Designing a minibinder against asparaginase

The binder covers a surface of asparaginase made of loops and neighbouring parts of helices and strands, where aromatic and other nonpolar side chains lie among acidic and basic ones. The binder has 83 residues and faces this surface mainly with its three strands. Nothing here is measured: all structures and binding effects are computational predictions.

Target sequence: MPVPRGGRRSARGSGGPTLQAESQSEATSVKITVICTGGTIDKDYSCDLGGYNFEVGEPAVKRVLDRLRSVNFQYEVHSVVRKDSLDMTPEDRQAIAQACRECVDDRILVTHGTDTMLETAAVLSAIGGKTIVMTGAMRPEKFADSDAQFNFGLAVGALNVLPPGVYVAMSGRVYPWNRCRKDRRTEMFVESQG

Starting binder: MEKYTLYIDGPIDKEEVKKELEEVIKEAGLDKPDPEDPKYFVDIKAASSDKGDKVRLKLFVEGNDEEVKKLKERLEKVKEKYQ

In silico complex, binder last:
Amino acid sequence: MPVPRGGRRSARGSGGPTLQAESQSEATSVKITVICTGGTIDKDYSCDLGGYNFEVGEPAVKRVLDRLRSVNFQYEVHSVVRKDSLDMTPEDRQAIAQACRECVDDRILVTHGTDTMLETAAVLSAIGGKTIVMTGAMRPEKFADSDAQFNFGLAVGALNVLPPGVYVAMSGRVYPWNRCRKDRRTEMFVESQG
Amino acid sequence: MEKYTLYIDGPIDKEEVKKELEEVIKEAGLDKPDPEDPKYFVDIKAASSDKGDKVRLKLFVEGNDEEVKKLKERLEKVKEKYQ
Repeated sequence: MPVPRGGRRSARGSGGPTLQAESQSEATSVKITVICTGGTIDKDYSCDLGGYNFEVGEPAVKRVLDRLRSVNFQYEVHSVVRKDSLDMTPEDRQAIAQACRECVDDRILVTHGTDTMLETAAVLSAIGGKTIVMTGAMRPEKFADSDAQFNFGLAVGALNVLPPGVYVAMSGRVYPWNRCRKDRRTEMFVESQG
Repeated sequence: MEKYTLYIDGPIDKEEVKKELEEVIKEAGLDKPDPEDPKYFVDIKAASSDKGDKVRLKLFVEGNDEEVKKLKERLEKVKEKYQ
């Protein structure tokens, strides 16, 4: 079901059309588009593959959002790519960028595998006028102690306050995409001198 | 619970590397994870890209420090063989 354009007006204050719903509510609504691309956050254990493999499944963000009883924002979820980020091609990254460009909303959350997240971030950096926050998880969302829900909340918070640009919300921090790196020794995102 | 991630890059046979890592995991008794009781999980991904072949192992495991240290040492020996 499409999200009403009234949420668009509320999020950006533009003069877009409003629904016949409460105009006060629509004027103050924030809308976030979630672009899902796979990665560990979305992995599920496949009992048919004989052992150690988690496979990328349905977007975990849908489960995260379904668990929230009450949020004061509207959202749409679009699954664009379902891959471990090690399998992503330049064409995949261009498809993600195109999905971001086509979004009516200026606030975009991208869920992505951590291994090549910054490669995609670089492609997204050419997009103007949008606040794009990338996140993922080090453990699948289906694990009870996953960092997925925490990272999602961090990313939503960042979308509420950051100016247009591309950012990474990981490891308890929010970085501009070009001011961080994934430290292969610690498996954390850390500040880089760029 | 201990987190460990290992990357093996460069001119490698990614399927041979993946198989060697799987043998270490199997010998450690970590080859049949229970997704409903997540005391451990292992994800070994062999991939090809325009930058070459690579293998990544992700491991989360409960265990005493000495057992985990020995497991990490065995996994690092596989990396050293291919580096």

Each candidate is made from the best design so far and compared with it. Target residues are marked as such, and all others belong to the binder.

Q: Loop residue K32 has no steady target contact, while F60 in strand 3 rests on target M138 and R139. Are K32->R and F60->W tolerated without loss of predicted affinity?

A: Yes, predicted affinity is about unchanged, and the pair is not kept. R32 only grazes the target, and W60 holds target R139 but leaves target M138, so the larger ring seems to add little.

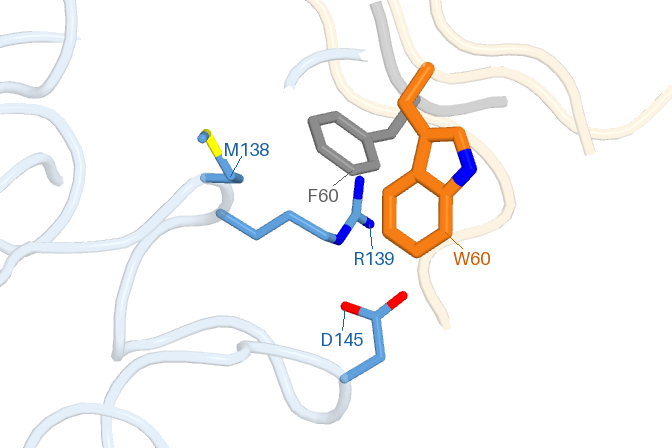
F60->W near target M138, R139 and D145, with the old side chain gray, the new one orange and target residues blue. Only one of the repeated predictions is pictured each time, with dashes for its possible hydrogen bonds; the text goes by what most predictions agree on, which may be fewer bonds.

Q: Loop residue P38 lies against target F143. What is the binding consequence of P38->S?

A: Predicted binding is essentially unaltered, and proline stays. Serine touches the same ring, suggesting that this contact does not require proline.

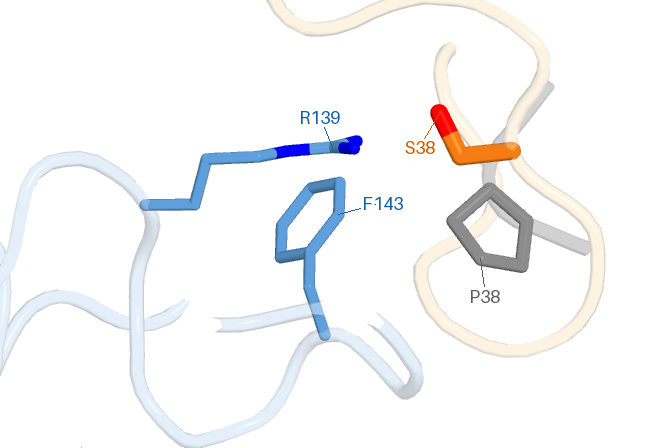
P38->S beside target R139 and F143.

Q: Y40 in strand 2 brushes target F143, and L71 in helix 2 has no steady target contact. Is the candidate with Y40->L and L71->V a stronger binder?

A: No, it is predicted to be far weaker and is dropped. No reliable bound arrangement emerges. The smaller side chains might disturb the binder's fold, but neither can be singled out.

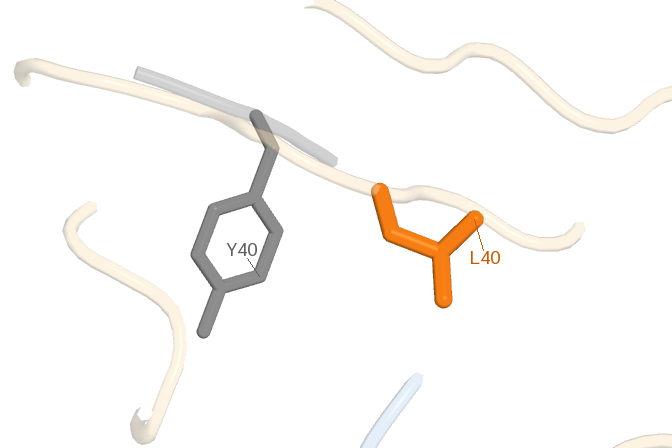
Y40->L laid onto the earlier design's pose, with no target residue near enough to draw.

Q: K45 in strand 2 lies against target D84 and L86 and forms a salt bridge with target D87. After K45->R, does the binder attach better?

A: No, it is predicted to attach less well, so lysine stays. Its placement on the target is uncertain. Since the charge is preserved, arginine's broader end may be a poor fit here.

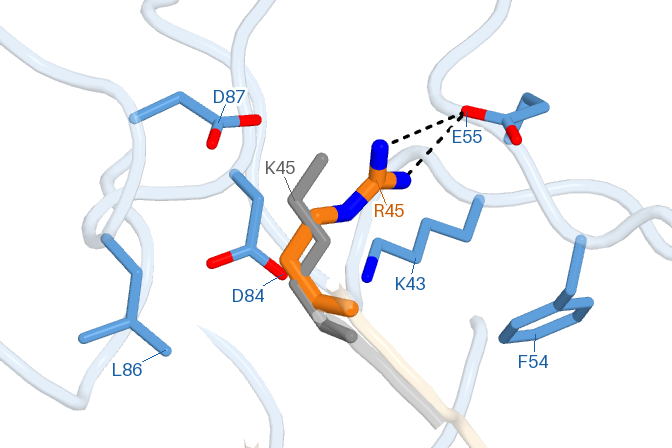
K45->R among target K43, D84, L86 and D87.

Q: I25 in helix 1 touches target Y52. Is I25->T tolerated without loss of predicted affinity?

A: Yes, computed affinity is about the same, though the substitution is not adopted. Threonine lets go of target Y52, while new backbone hydrogen bonds from P35 to target A144 and from V42 to target Y45 may compensate.

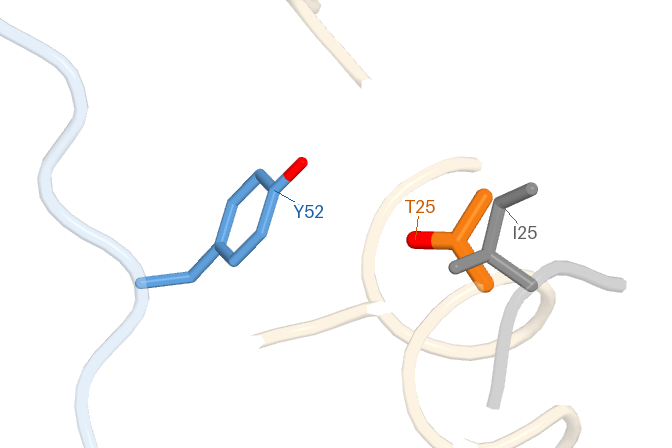
I25->T beside target Y52.

Q: T5 in strand 1 contacts target E187, and K58 in strand 3 hydrogen-bonds to target T40. What do T5->H and K58->L mean for binding?

A: Predicted binding is reduced, and the pair is discarded. The complex cannot be modelled reliably. Leucine's side chain cannot make lysine's hydrogen bond, and histidine may crowd its site, so either could be responsible.

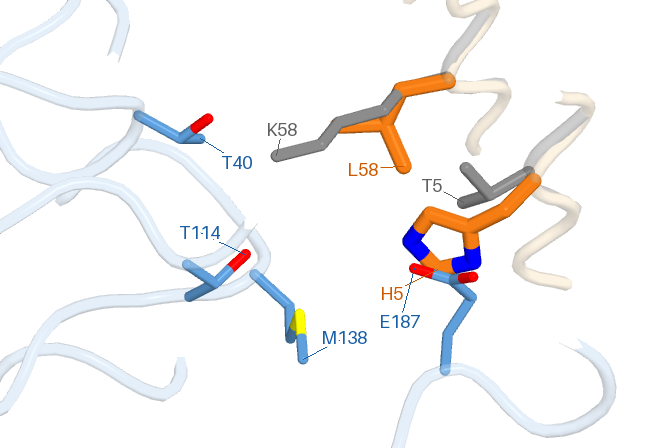
T5->H and K58->L laid onto the earlier design's pose, near target T40, T114, M138 and E187.

Q: Y7 in strand 1 hydrogen-bonds to target D115 and K182 and leans on target R184, while loop residue P33 touches target Y45 and G51. Do Y7->E and P33->D make a stronger binder?

A: No, the candidate is predicted to be far weaker and is set aside, with no dependable bound structure. Replacing tyrosine with a negative charge near target D115 is a plausible cause, although losing proline's packing may also matter.

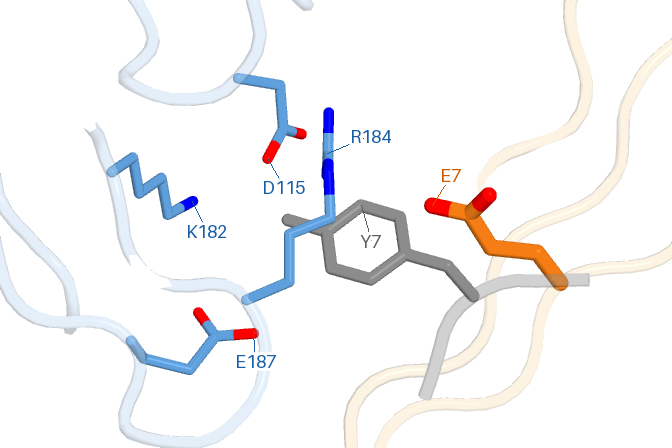
Y7->E near target D115, K182, R184 and E187.

Q: F60 sits against target M138 and R139. After F60->Y, does the binder attach better?

A: No, it is expected to attach less well, and phenylalanine stays. The new contacts are uncertain. Since tryptophan is tolerated alongside K32->R, the cost may come from burying a hydroxyl at the ring's tip more than from size.

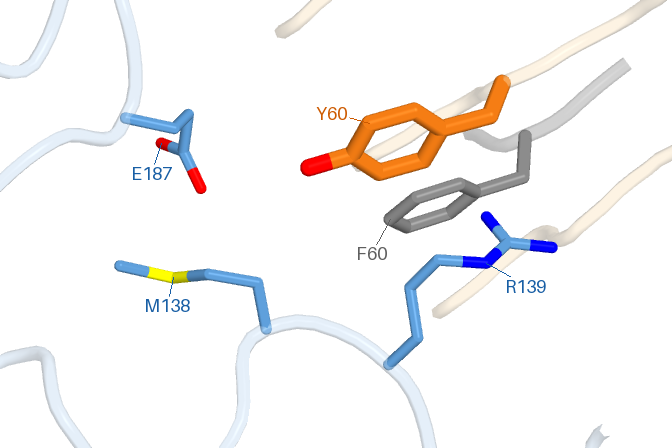
F60->Y near target M138, R139 and E187.

Q: Loop residue D31 touches target Y52, and K45 pairs with target D87. Are D31->S and K45->E tolerated without loss of predicted affinity?

A: Yes, predicted affinity is roughly unchanged, and neither is carried forward. S31 loses its contact. E45 forms a salt bridge with target K43, which may offset both the lost pairing and its closeness to the like charge of target D84.

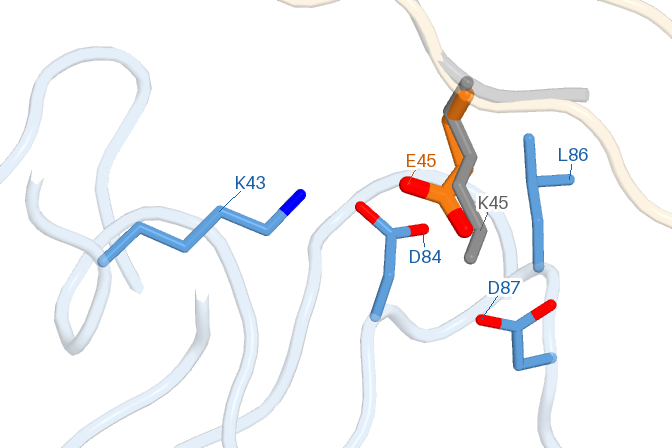
K45->E among target K43, D84, L86 and D87.

Q: A47 in strand 2 rests on target L86. What is the binding consequence of A47->S?

A: Computed binding is much the same, so the starting design stands. Serine adds hydrogen bonds to target D87 and the backbone of target L86, perhaps only replacing bonds otherwise made with water.

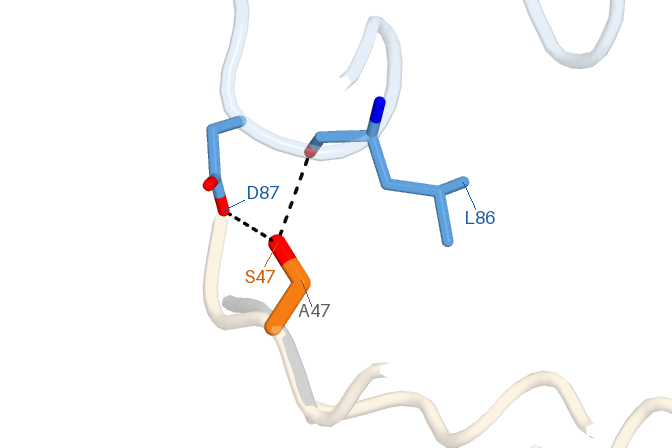
A47->S beside target L86 and D87.

Q: K3 in strand 1 only just reaches target T186. Is the K3->L candidate a stronger binder?

A: Yes, it is predicted to be far stronger and becomes the best design so far. Leucine settles against target M138, and this pairing of nonpolar side chains probably drives the gain. Elsewhere, P38 and F41 gain contact with target Y45, while I25 leaves target Y52.

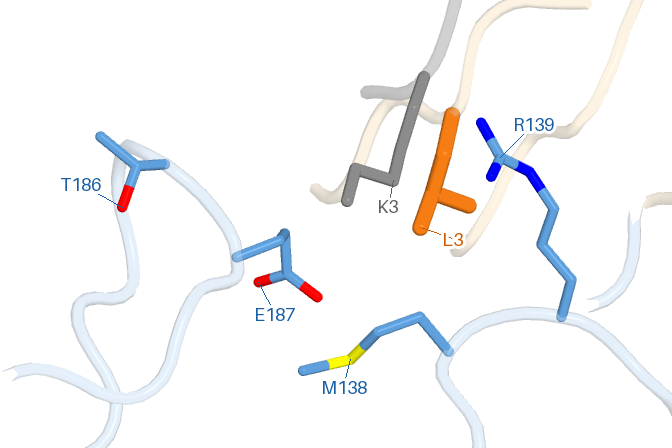
K3->L near target M138, R139, T186 and E187.

Q: L3 now lies against target M138. After L3->F, does the binder attach better?

A: No, it is predicted to attach about as before, and leucine stays. The ring reaches target M138 and R139, but F60 loses the latter, so the added contact may merely replace an existing one.

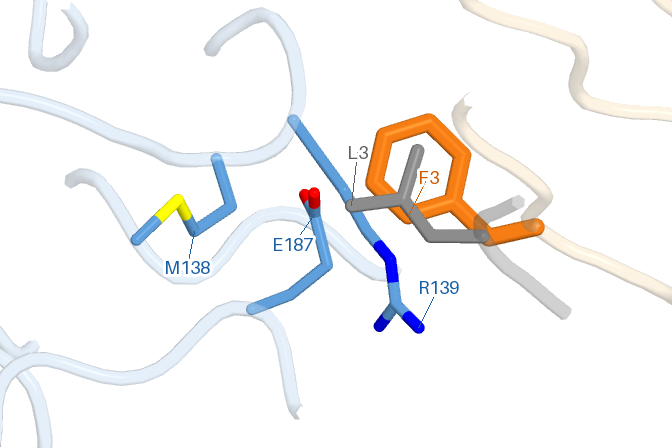
L3->F near target M138, R139 and E187.

Q: K45 contacts target D84, L86 and D87, and F60 now meets target R139, F143 and D145. Are K45->G and F60->W tolerated without loss of predicted affinity?

A: No, predicted affinity falls, and both are dropped. G45 scarcely reaches target L86. W60 spreads over target T40, F54, R139, P140 and F143, while L3 loses target M138 and Y7 loses target D115. Removing one side chain or enlarging the other may shift strand 1 off its partners.

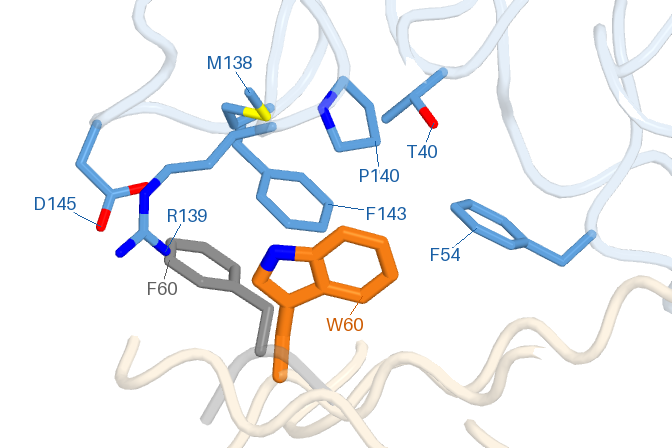
F60->W among target T40, F54, M138, R139, P140 and F143.

Q: In strand 2, Y40 grazes target Y45 and F143, while D43 touches target F54 and forms a salt bridge with target K43. What do Y40->I and D43->F mean for binding?

A: Modelled binding is reduced, and the pair is not kept. I40 has no steady contact, and F43 retains target F54 without the salt bridge. L3 also leaves target M138. The missing charge pair may matter, but so may Y40, since both candidates that replace it fare worse.

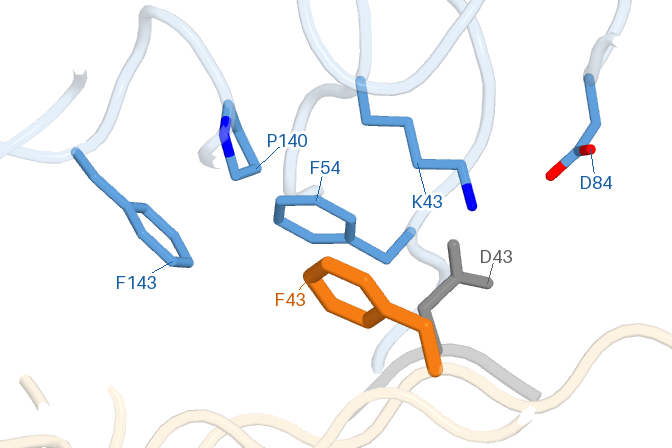
D43->F near target K43, F54 and D84.

Q: K45 lies against target D84 and L86 and pairs with target D87, while A47 touches target L86. Do K45->V and A47->G make a stronger binder?

A: Yes, the candidate is predicted to be stronger and becomes the best design so far. Valine keeps target D84 and L86 without the salt bridge, and glycine makes only glancing contact. S48 gains a backbone-to-backbone hydrogen bond with target L86, and the backbone of D50 bonds to target E119 despite their like charges. The smaller side chains may let strand 2 approach more closely, though their effects cannot be separated.

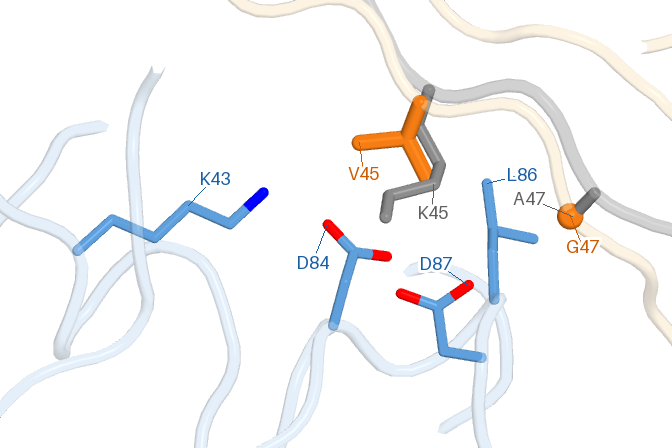
K45->V and A47->G near target K43, D84, L86 and D87.

Q: Y4 in strand 1 has no steady target contact, and V45 rests on target D84 and L86. After Y4->R and V45->A, does the binder attach better?

A: No, it is predicted to attach far less well, and both are discarded. R4 still has no steady contact and A45 keeps valine's partners, yet the hydrogen bonds from S48 and D50 disappear. Contacts at the substituted positions do not explain this. Tyrosine and valine both favor strands, so losing either might loosen the sheet.

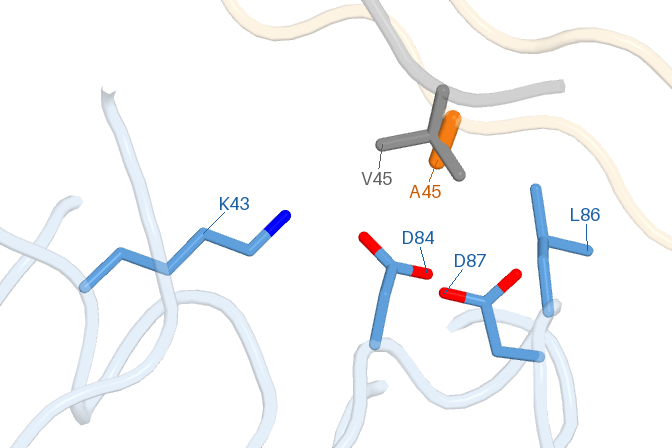
V45->A near target K43, D84, L86 and D87.

The best design overall carries K3->L, K45->V and A47->G, and is predicted to bind far better than the start, with a confidently modelled interface.

Final binder: MELYTLYIDGPIDKEEVKKELEEVIKEAGLDKPDPEDPKYFVDIVAGSSDKGDKVRLKLFVEGNDEEVKKLKERLEKVKEKYQ

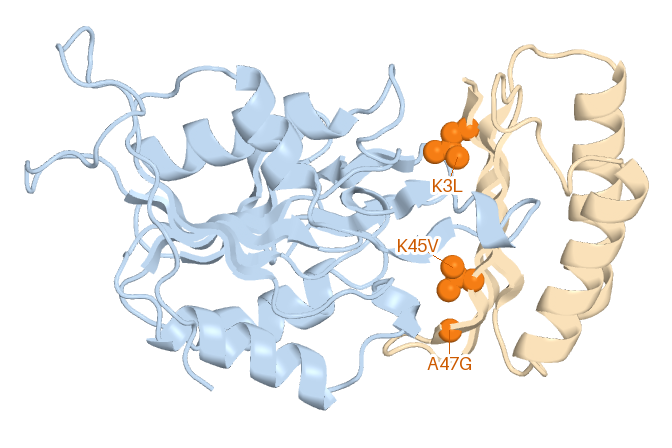
The final complex, with the target pale blue, the binder pale orange and side chains that differ from the start as orange spheres.

The predictions favor a nonpolar side chain at binder position 3, either leucine or phenylalanine, against target M138. They also favor valine at 45 together with glycine at 47, with strand 2 hydrogen-bonded to the backbone of target L86. Aromatic F41 and F60 cover target F54 and F143. The modelled polar anchors include Y7 with target D115 and K182, acidic D43 with target K43, basic R56 with target D84 and D115, and K58 with target T40.

The predictions disfavor arginine at 45 and tyrosine at 60. Paired substitutions suggest, less certainly, keeping the tyrosines at 4, 7 and 40, preserving D43 and K58, and not shrinking position 45 below valine. Extra bulk at 3 or a hydroxyl at 47 adds contacts without improving predicted binding.